Nanobody substitutions against a bacterial ester cyclase

The target is a bacterial ester cyclase, or possibly one domain of it. The site is a mostly helical surface that includes a short loop.

Target sequence: MTAEQNKAIFLRFMDELRKGNLAIIDEVCSPDFAFHSPNWPNWLRGLEGARKLATYGRTLFRDTHGTLDAIIAEGDKVAVRWTLTGTWIGERRPGLPDYGEKVVVGAMSWYRFVDGKIAEDWGTEVFWPSGTPESEIREWRGNP

Starting nanobody, 112 residues: EVQLVESGGGLVQAGGSLRLSCVASGIDIKNDFLAWYRQPPGNERDWVATIMDDETYYADSVKGRFTVSRDNAKNTLYLQMNSLEPEDTATYYCWDLDNDIWGQGTLVTVSS

Predicted structure:
């Protein structure tokens, strides 16, 4: 698989997930899928782990709007930058937003493909609380 | 006790219509990511339609014929199925994606 083919597979995967078609996971994720993030348990594995990852965000946010700020592909890798806006509905804890707070999430994700399937997903996220100046959000988003 | 219960299935002739209902109890579904899936006899469960907030999405095979909607006052998800074809024969399931809860299913049979 070429880098451009892997990028196309990734974009289709995200579009089908956005529509609620989770059967796409069985088609495009590896049975050996592994998710790596300091913000998540390291035990999201396999197709079941991919399914849980695909739905977890709805336990934390509602009224979400996501923007793919950039996507690149080389070799067996696809890398993306995203910005998500939404309303926090997750657990209230020190260092996390308040319930009902409008937040902005910035994220970078790194994917490894094997034979046209997503095998590994590294990701990390940061939150901007409400009241963060729009100019700081624009600095994060930068150019594609 | 939390459950989703589908109803409204049955035998209908090709070209006919049915409305399926999925009533939730023990949870409030008004802000949930809700879907209809179907399982044709002897086949895998396929995605049919989704409703999330104000947006609806449909599988290509049903687009223009099926409409998903919900009534928050009744805590109920609906699937209006028009212009039914024999290929629509399946057990239809509702799914609350956010709570990962499935209904038991309701059988729809479309005769030629």
């Amino acid at each position: 698989m070429t880098a451009e083919q892997n990028k196309a597979i990734f974009l289709r995967f995200m579009d089908e997930l956005r529509k609620g078609n989770l059967a796409i996971i069985d088609e495009v994720c590896s049975p050996d899928f592994a998710f790596h993030s300091p913000n998540w348990p390291n035990w999201l594995r396999g197709l079941e782990g991919a399914r849980k990852l695909a739905t977890y965000g709805r336990t934390l946010f509602r009224d979400t709007h996501g923007t793919l700020d950039a996507i690149i592909a080389e070799g067996d890798k696809v890398a993306v930058r995203w910005t998500l806006t939404g309303t926090w509905i997750g657990e209230r804890r020190p260092g996390l937003p308040d319930y009902g707070e409008k937040v902005v999430v910035g994220a970078m994700s790194w994917y490894r493909f094997v034979d046209g399937k997503i095998a590994e997903d590294w990701g990390t996220e940061v939150f901007w609380p409400s009241g963060t100046p729009e100019s700081e959000i624009r600095e994060w988003r930068g150019n594609p | 006790e939390v459950q989703l219960v589908e109803s409204g299935g049955g035998l209908v002739q090709a070209g006919g219509s049915l409305r399926l209902s999925c009533v939730a109890s023990g949870i409030d579904i008004k802000n949930d990511f809700l879907a209809w899936y179907r399982q044709p006899p002897g086949n895998e469960r396929d995605w049919v339609a989704t409703i999330m907030d104000d947006e609806t999405y449909y599988a290509d095979s049903v687009k223009g014929r099926f409409t998903v909607s919900r009534d928050n006052a009744k805590n109920t998800l609906y699937l209006q199925m028009n212009s039914l074809e024999p290929e629509d024969t399946a057990t239809y399931y509702c799914w609350d994606l956010d709570n990962d809860i499935w209904g038991q299913g309701t059988l729809v049979t479309v005769s030629s």

All structures and binding outcomes here come from computation rather than measurement. Residues are numbered sequentially along each chain, not by an antibody scheme.

Initially, binder F33, Y37, W47, T50, Y57 and W95 gather around target R18 to L22, while binder L97 and D98 meet target T55 and R58. Each variant alters the reference, meaning the best binder so far.

1. How does W95K compare with the reference in predicted affinity? It falls far short. The CDR3 tryptophan rests against target L22, whereas the lysine variant cannot be placed reliably. A charge probably suits this hydrophobic spot poorly.

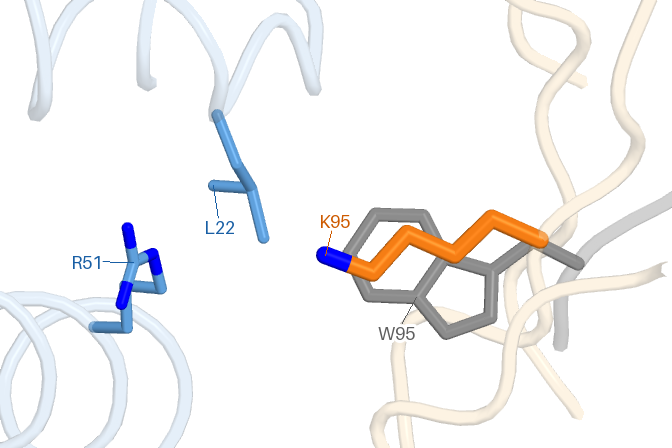
W95K beside target L22 and R51, with the old side chain gray, the new one orange and target residues blue. Each close-up shows one of several predicted models, with close polar atoms joined by dashes; the discussion ignores those that don't recur across predictions.

2. Does D53T retain less predicted affinity than the reference? Yes, it retains less. The CDR2 aspartate lies near the like charge of target D63, yet threonine leaves the binding arrangement uncertain. Removing a repulsion should help, so these contacts do not explain the loss.

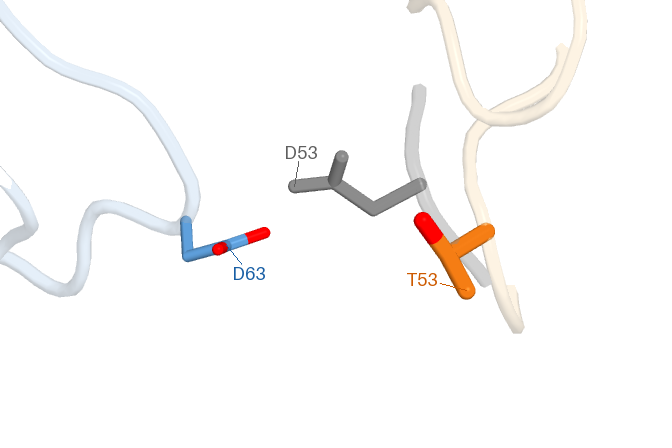
D53T with target D63.

3. Could T50R boost binding? No, it is predicted to reduce binding sharply. The CDR2 threonine lies against target K19 and hydrogen-bonds to its backbone; with arginine, no dependable complex emerges. A long, positive side chain may be both crowded and repelled here.

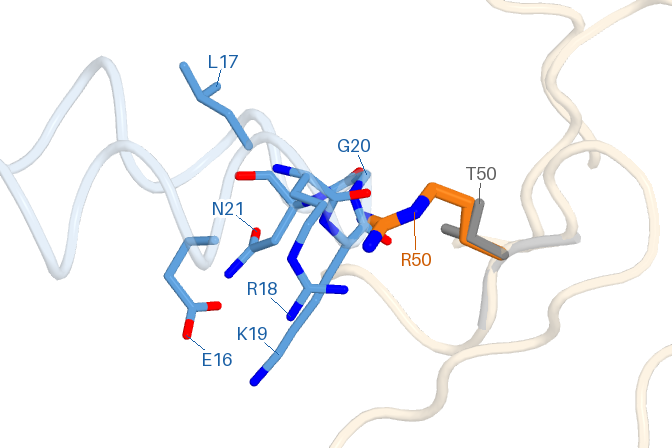
T50R overlaid on the earlier design's pose, with target E16 through N21.

4. How does Y57T stack up against the reference on modelled binding? Behind it. The CDR2 tyrosine hydrogen-bonds to target R18 and leans on target K19, while the threonine variant has no clear placement. Threonine may be too short to reach them.

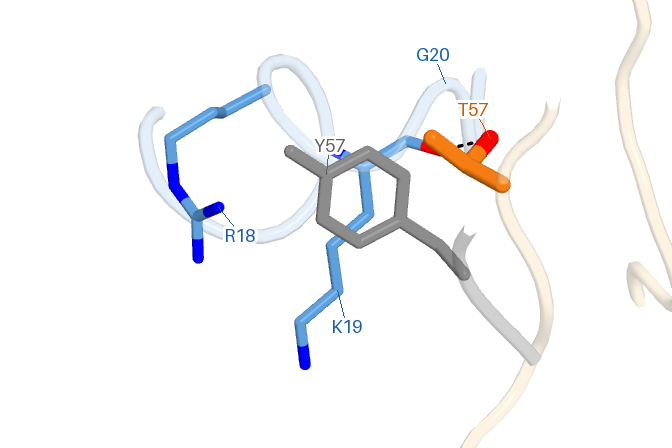
Y57T with target R18, K19 and G20.

5. What does Y57F do to the predicted interaction? It loosens it. Phenylalanine contacts target R18 and K19 but cannot make tyrosine's hydrogen bond to R18, suggesting that the hydroxyl contributes in this design.

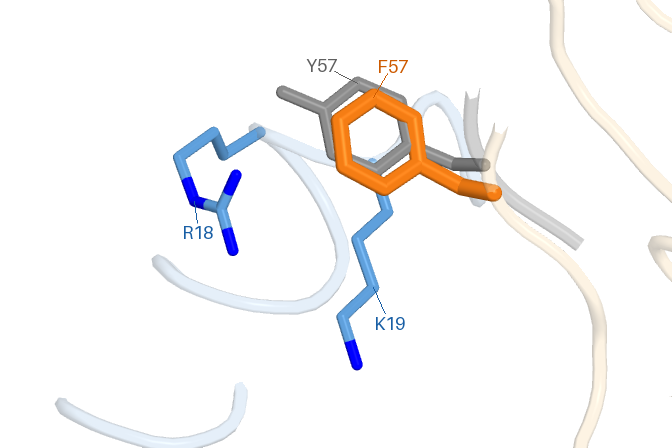
Y57F with target R18 and K19.

6. How does D32G compare in computed affinity? It outperforms the reference and is carried forward. Neither residue at this CDR1 position touches the target consistently, but binder L97 gains contact with target G20. The benefit may be indirect, perhaps through a change in loop shape.

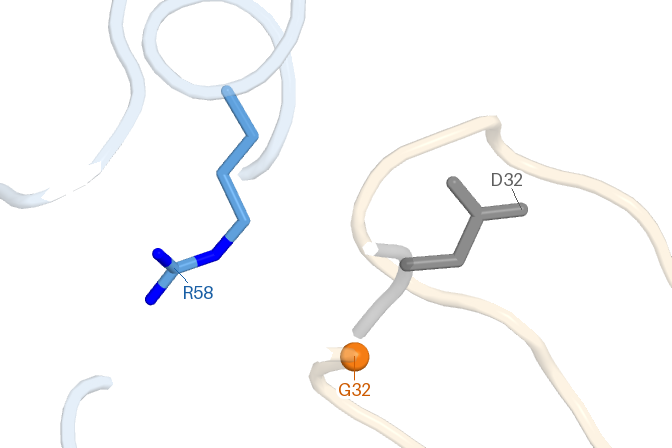
D32G with target R58.

7. Is L97N expected to retain less affinity than the reference? No, it holds more, and the substitution is kept. In CDR3, leucine's contact with target G20 gives way to asparagine's with target T55. The backbone of binder N31 gains a hydrogen bond to target R58, and binder T50 shifts its packing from target K19 to G20, bonding to that backbone too. Hydrogen bonds from binder Y37 to target G20 and binder Y57 to target R18 disappear. The gain may reflect this wider resettling.

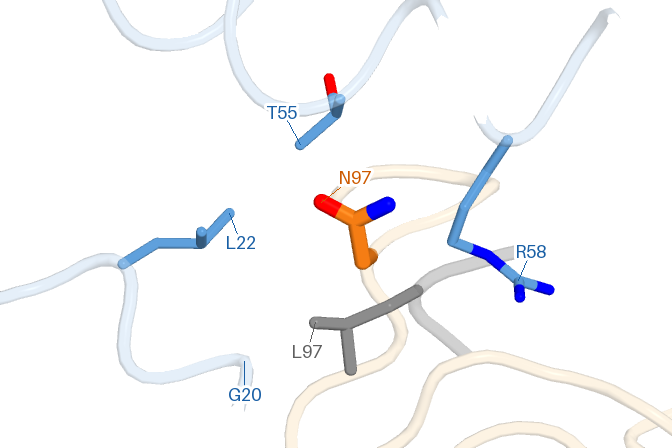
L97N with target G20, L22, T55 and R58.

8. Could Y57R strengthen binding? No, predicted binding drops steeply. Tyrosine still rests on target K19, whereas the arginine variant finds no convincing fit. Repulsion from target R18 and K19 may compound the loss of the ring.

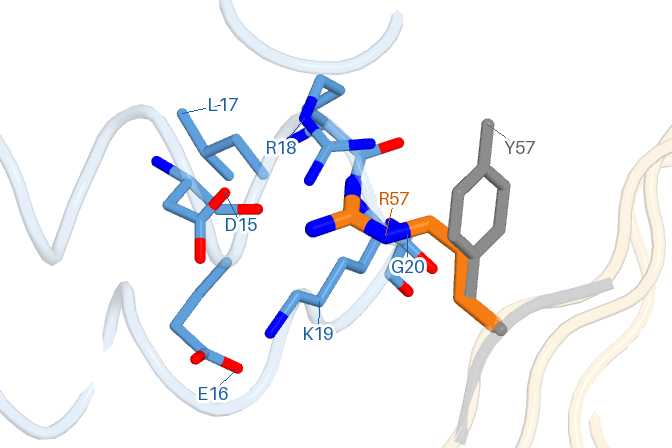
Y57R overlaid on the earlier design's pose, with target D15 through G20.

9. Where does N31E stand against the reference on modelled binding? Far behind it. This CDR1 position loses its backbone hydrogen bond to target R58, and glutamate makes no lasting contact. Binder D98 loses its salt bridge to target R58, binder T50 stops packing against target G20, and binder E44 comes near the like-charged target D26. The substitution appears to unsettle the interface broadly.

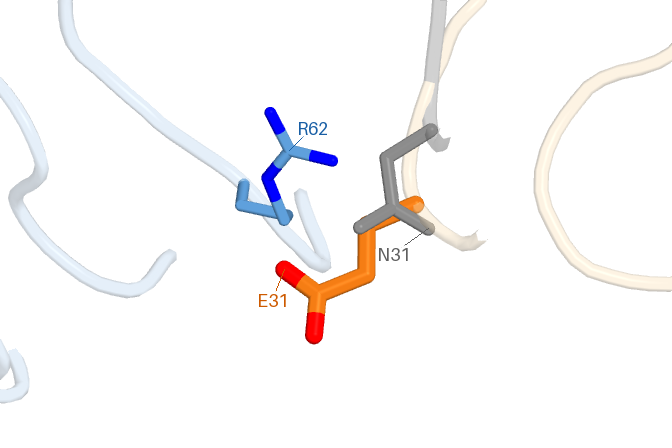
N31E with target R62.

10. What does W95M do to the computed interaction? It tightens it, and this variant becomes the reference. Tryptophan lies against target L22, while methionine only grazes target R51. Binder N97 moves from target T55 to L22, and binder F33 and D98 gain packing on target T55 and R58, respectively. A slimmer side chain that, unlike lysine, is uncharged may let its neighbours settle closer.

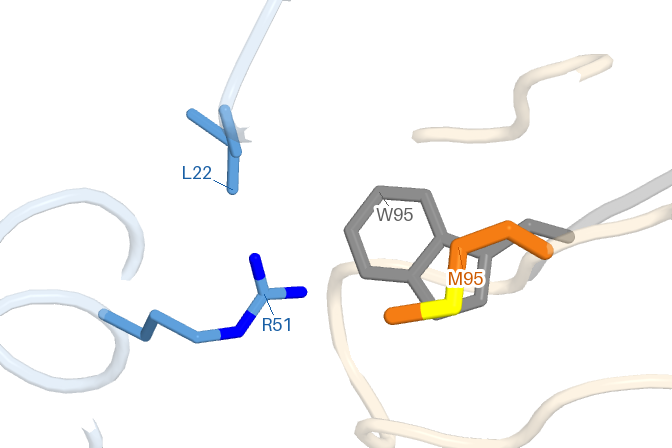
W95M with target L22 and R51.

11. How does D100Y compare in predicted affinity? It matches the reference closely and is not kept. The CDR3 aspartate forms a salt bridge with target R51 but sits near negative target E48. Tyrosine instead lies against R51 and hydrogen-bonds to target D26, while binder Y37 and N97 add hydrogen bonds along target G20 to L22. Gains and losses seem to cancel.

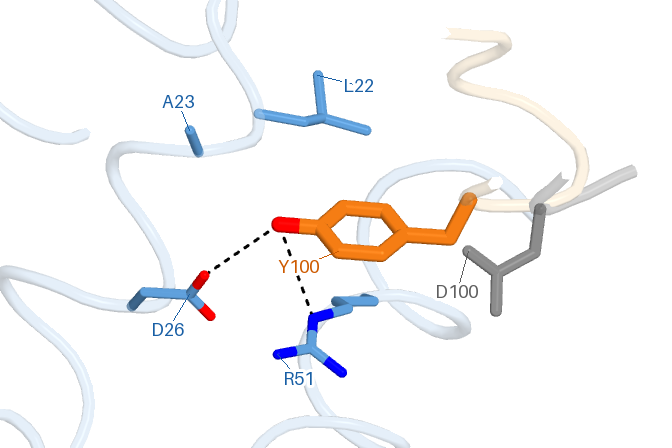
D100Y with target L22, A23, D26 and R51.

12. Does N31L retain less computed affinity than the reference? No, about the same, and N31 stays. Leucine preserves the hydrogen bond to target R58, which uses the binder's backbone, and binder D100 no longer sits near target E48. A backbone bond may allow some side-chain freedom, though glutamate shows its limits.

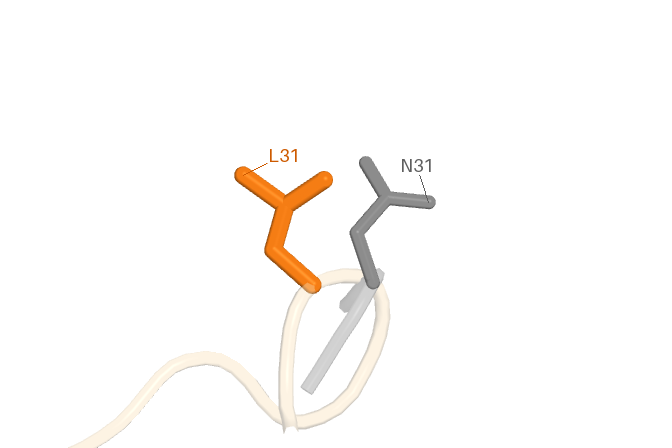
N31L, with no target residue close enough to draw.

13. Could D53W boost binding? No, predicted binding stays level, so D53 remains. In the current reference, aspartate forms a salt bridge with target R58. Tryptophan trades this for contact with target R62 and I89, while binder D98 loses packing against R58. The large ring may make up for the lost charge pair.

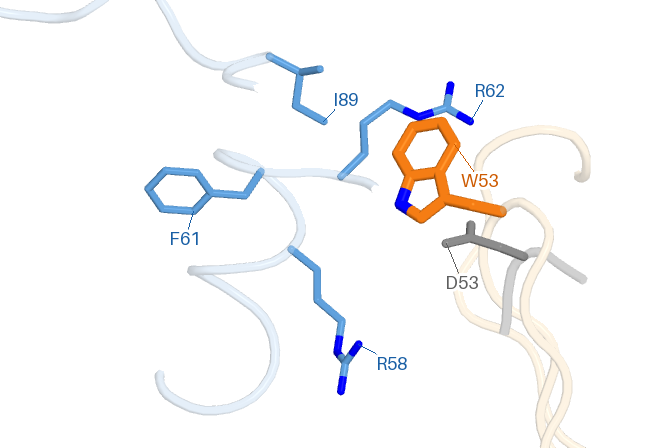
D53W with target R58, F61, R62 and I89.

14. How does F33I stack up on expected binding? Far behind the reference. The CDR1 phenylalanine spans target G20, L22, T55 and R58, whereas isoleucine yields no trustworthy bound structure. A smaller, branched side chain probably cannot cover the same surface.

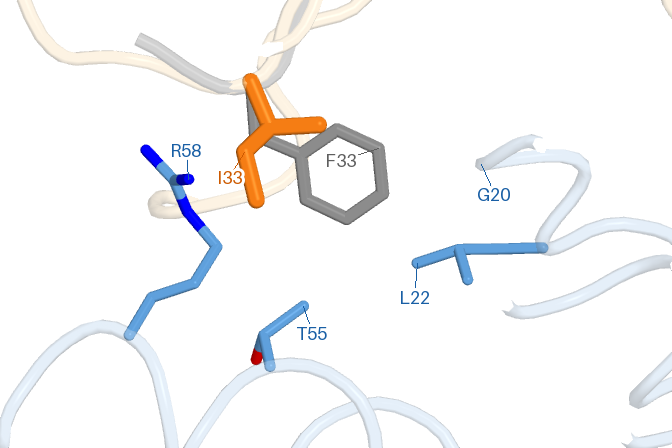
F33I overlaid on the earlier design's pose, with target G20, L22, T55 and R58.

15. What does F33W do to the modelled interaction? Nothing notable; it holds, and F33 stays. Tryptophan keeps contact with target G20, L22 and R58 but not T55. Binder Y37 gains hydrogen bonds to target N21 and L22, binder T50 regains packing on target K19, and binder D100 is no longer near target E48. Either aromatic ring appears to serve.

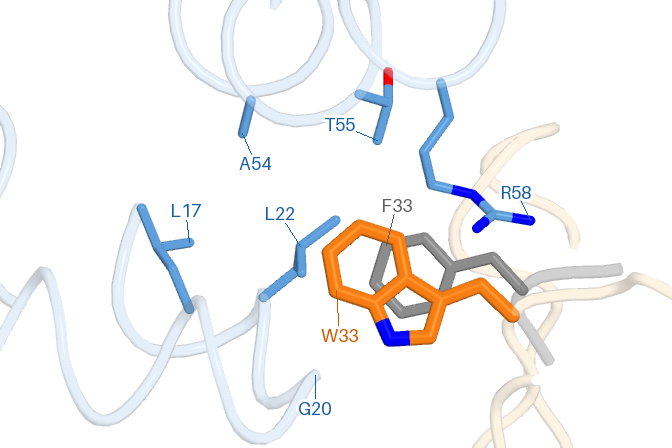
F33W with target L17, G20, L22, A54, T55 and R58.

16. How does D100N compare in expected affinity? It comes out about even, leaving the reference unchanged. Asparagine replaces the salt bridge to target R51 with a hydrogen bond and packing. Relief from repulsion by target E48 may offset the lost attraction.

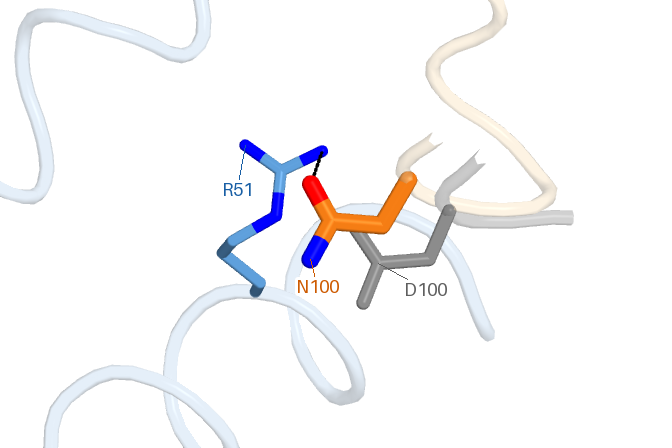
D100N with target R51.

17. Does G32Q retain less predicted affinity than the reference? No, it retains about the same, and G32 stays. Both residues merely brush target R58. Since glutamine does as well, the earlier gain here may owe more to removing aspartate than to glycine's flexibility.

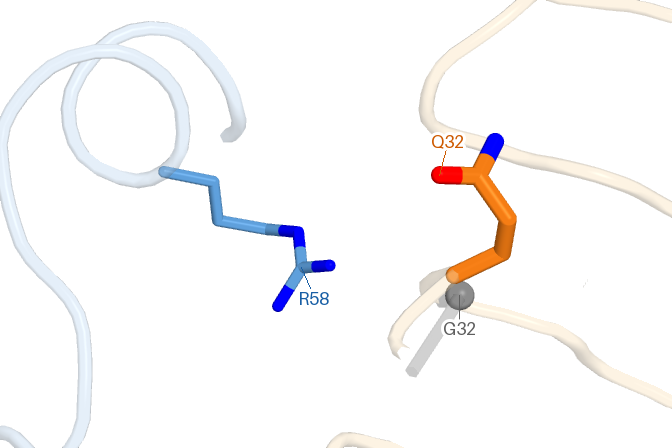
G32Q with target R58.

The best design overall carries D32G, L97N and W95M. It is predicted to bind far better than the starting nanobody, with moderate confidence in the modelled interface.

Final sequence: EVQLVESGGGLVQAGGSLRLSCVASGIDIKNGFLAWYRQPPGNERDWVATIMDDETYYADSVKGRFTVSRDNAKNTLYLQMNSLEPEDTATYYCMDNDNDIWGQGTLVTVSS

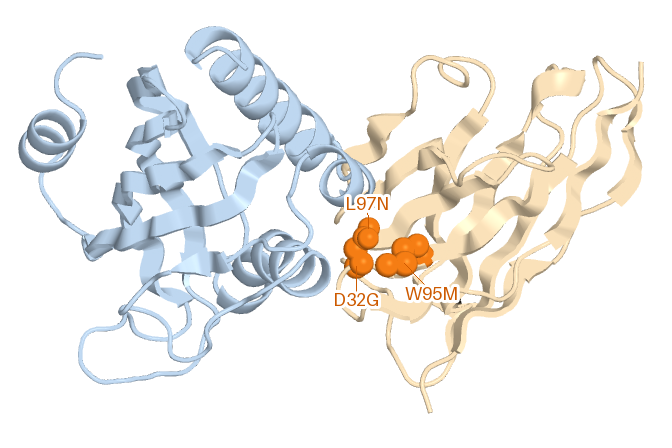
The whole final complex, with the target pale blue, the binder pale orange and side chains that differ from the start as orange spheres.

The predictions favor a binder that covers target K19 to A23 while engaging target R51 and R58. Binder position 33 wants an aromatic ring reaching from target G20 and L22 to R58. Binder T50 bonds to the target backbone, Y57 beats every replacement tried, and framework Y37 and W47 add contacts whose importance is untested. Target R58 is held by binder D53, D98 and the backbone of N31, while target R51 meets binder N97 and D100.

Within the binder, the predictions also favor methionine at 95, polar asparagine at 97 and an uncharged residue at 32. They tolerate leucine at 31, tryptophan at 53, and tyrosine or asparagine at 100. They argue against positive charge at 50, 57 or 95, glutamate at 31, isoleucine at 33 and, at least in the starting design, threonine at 53.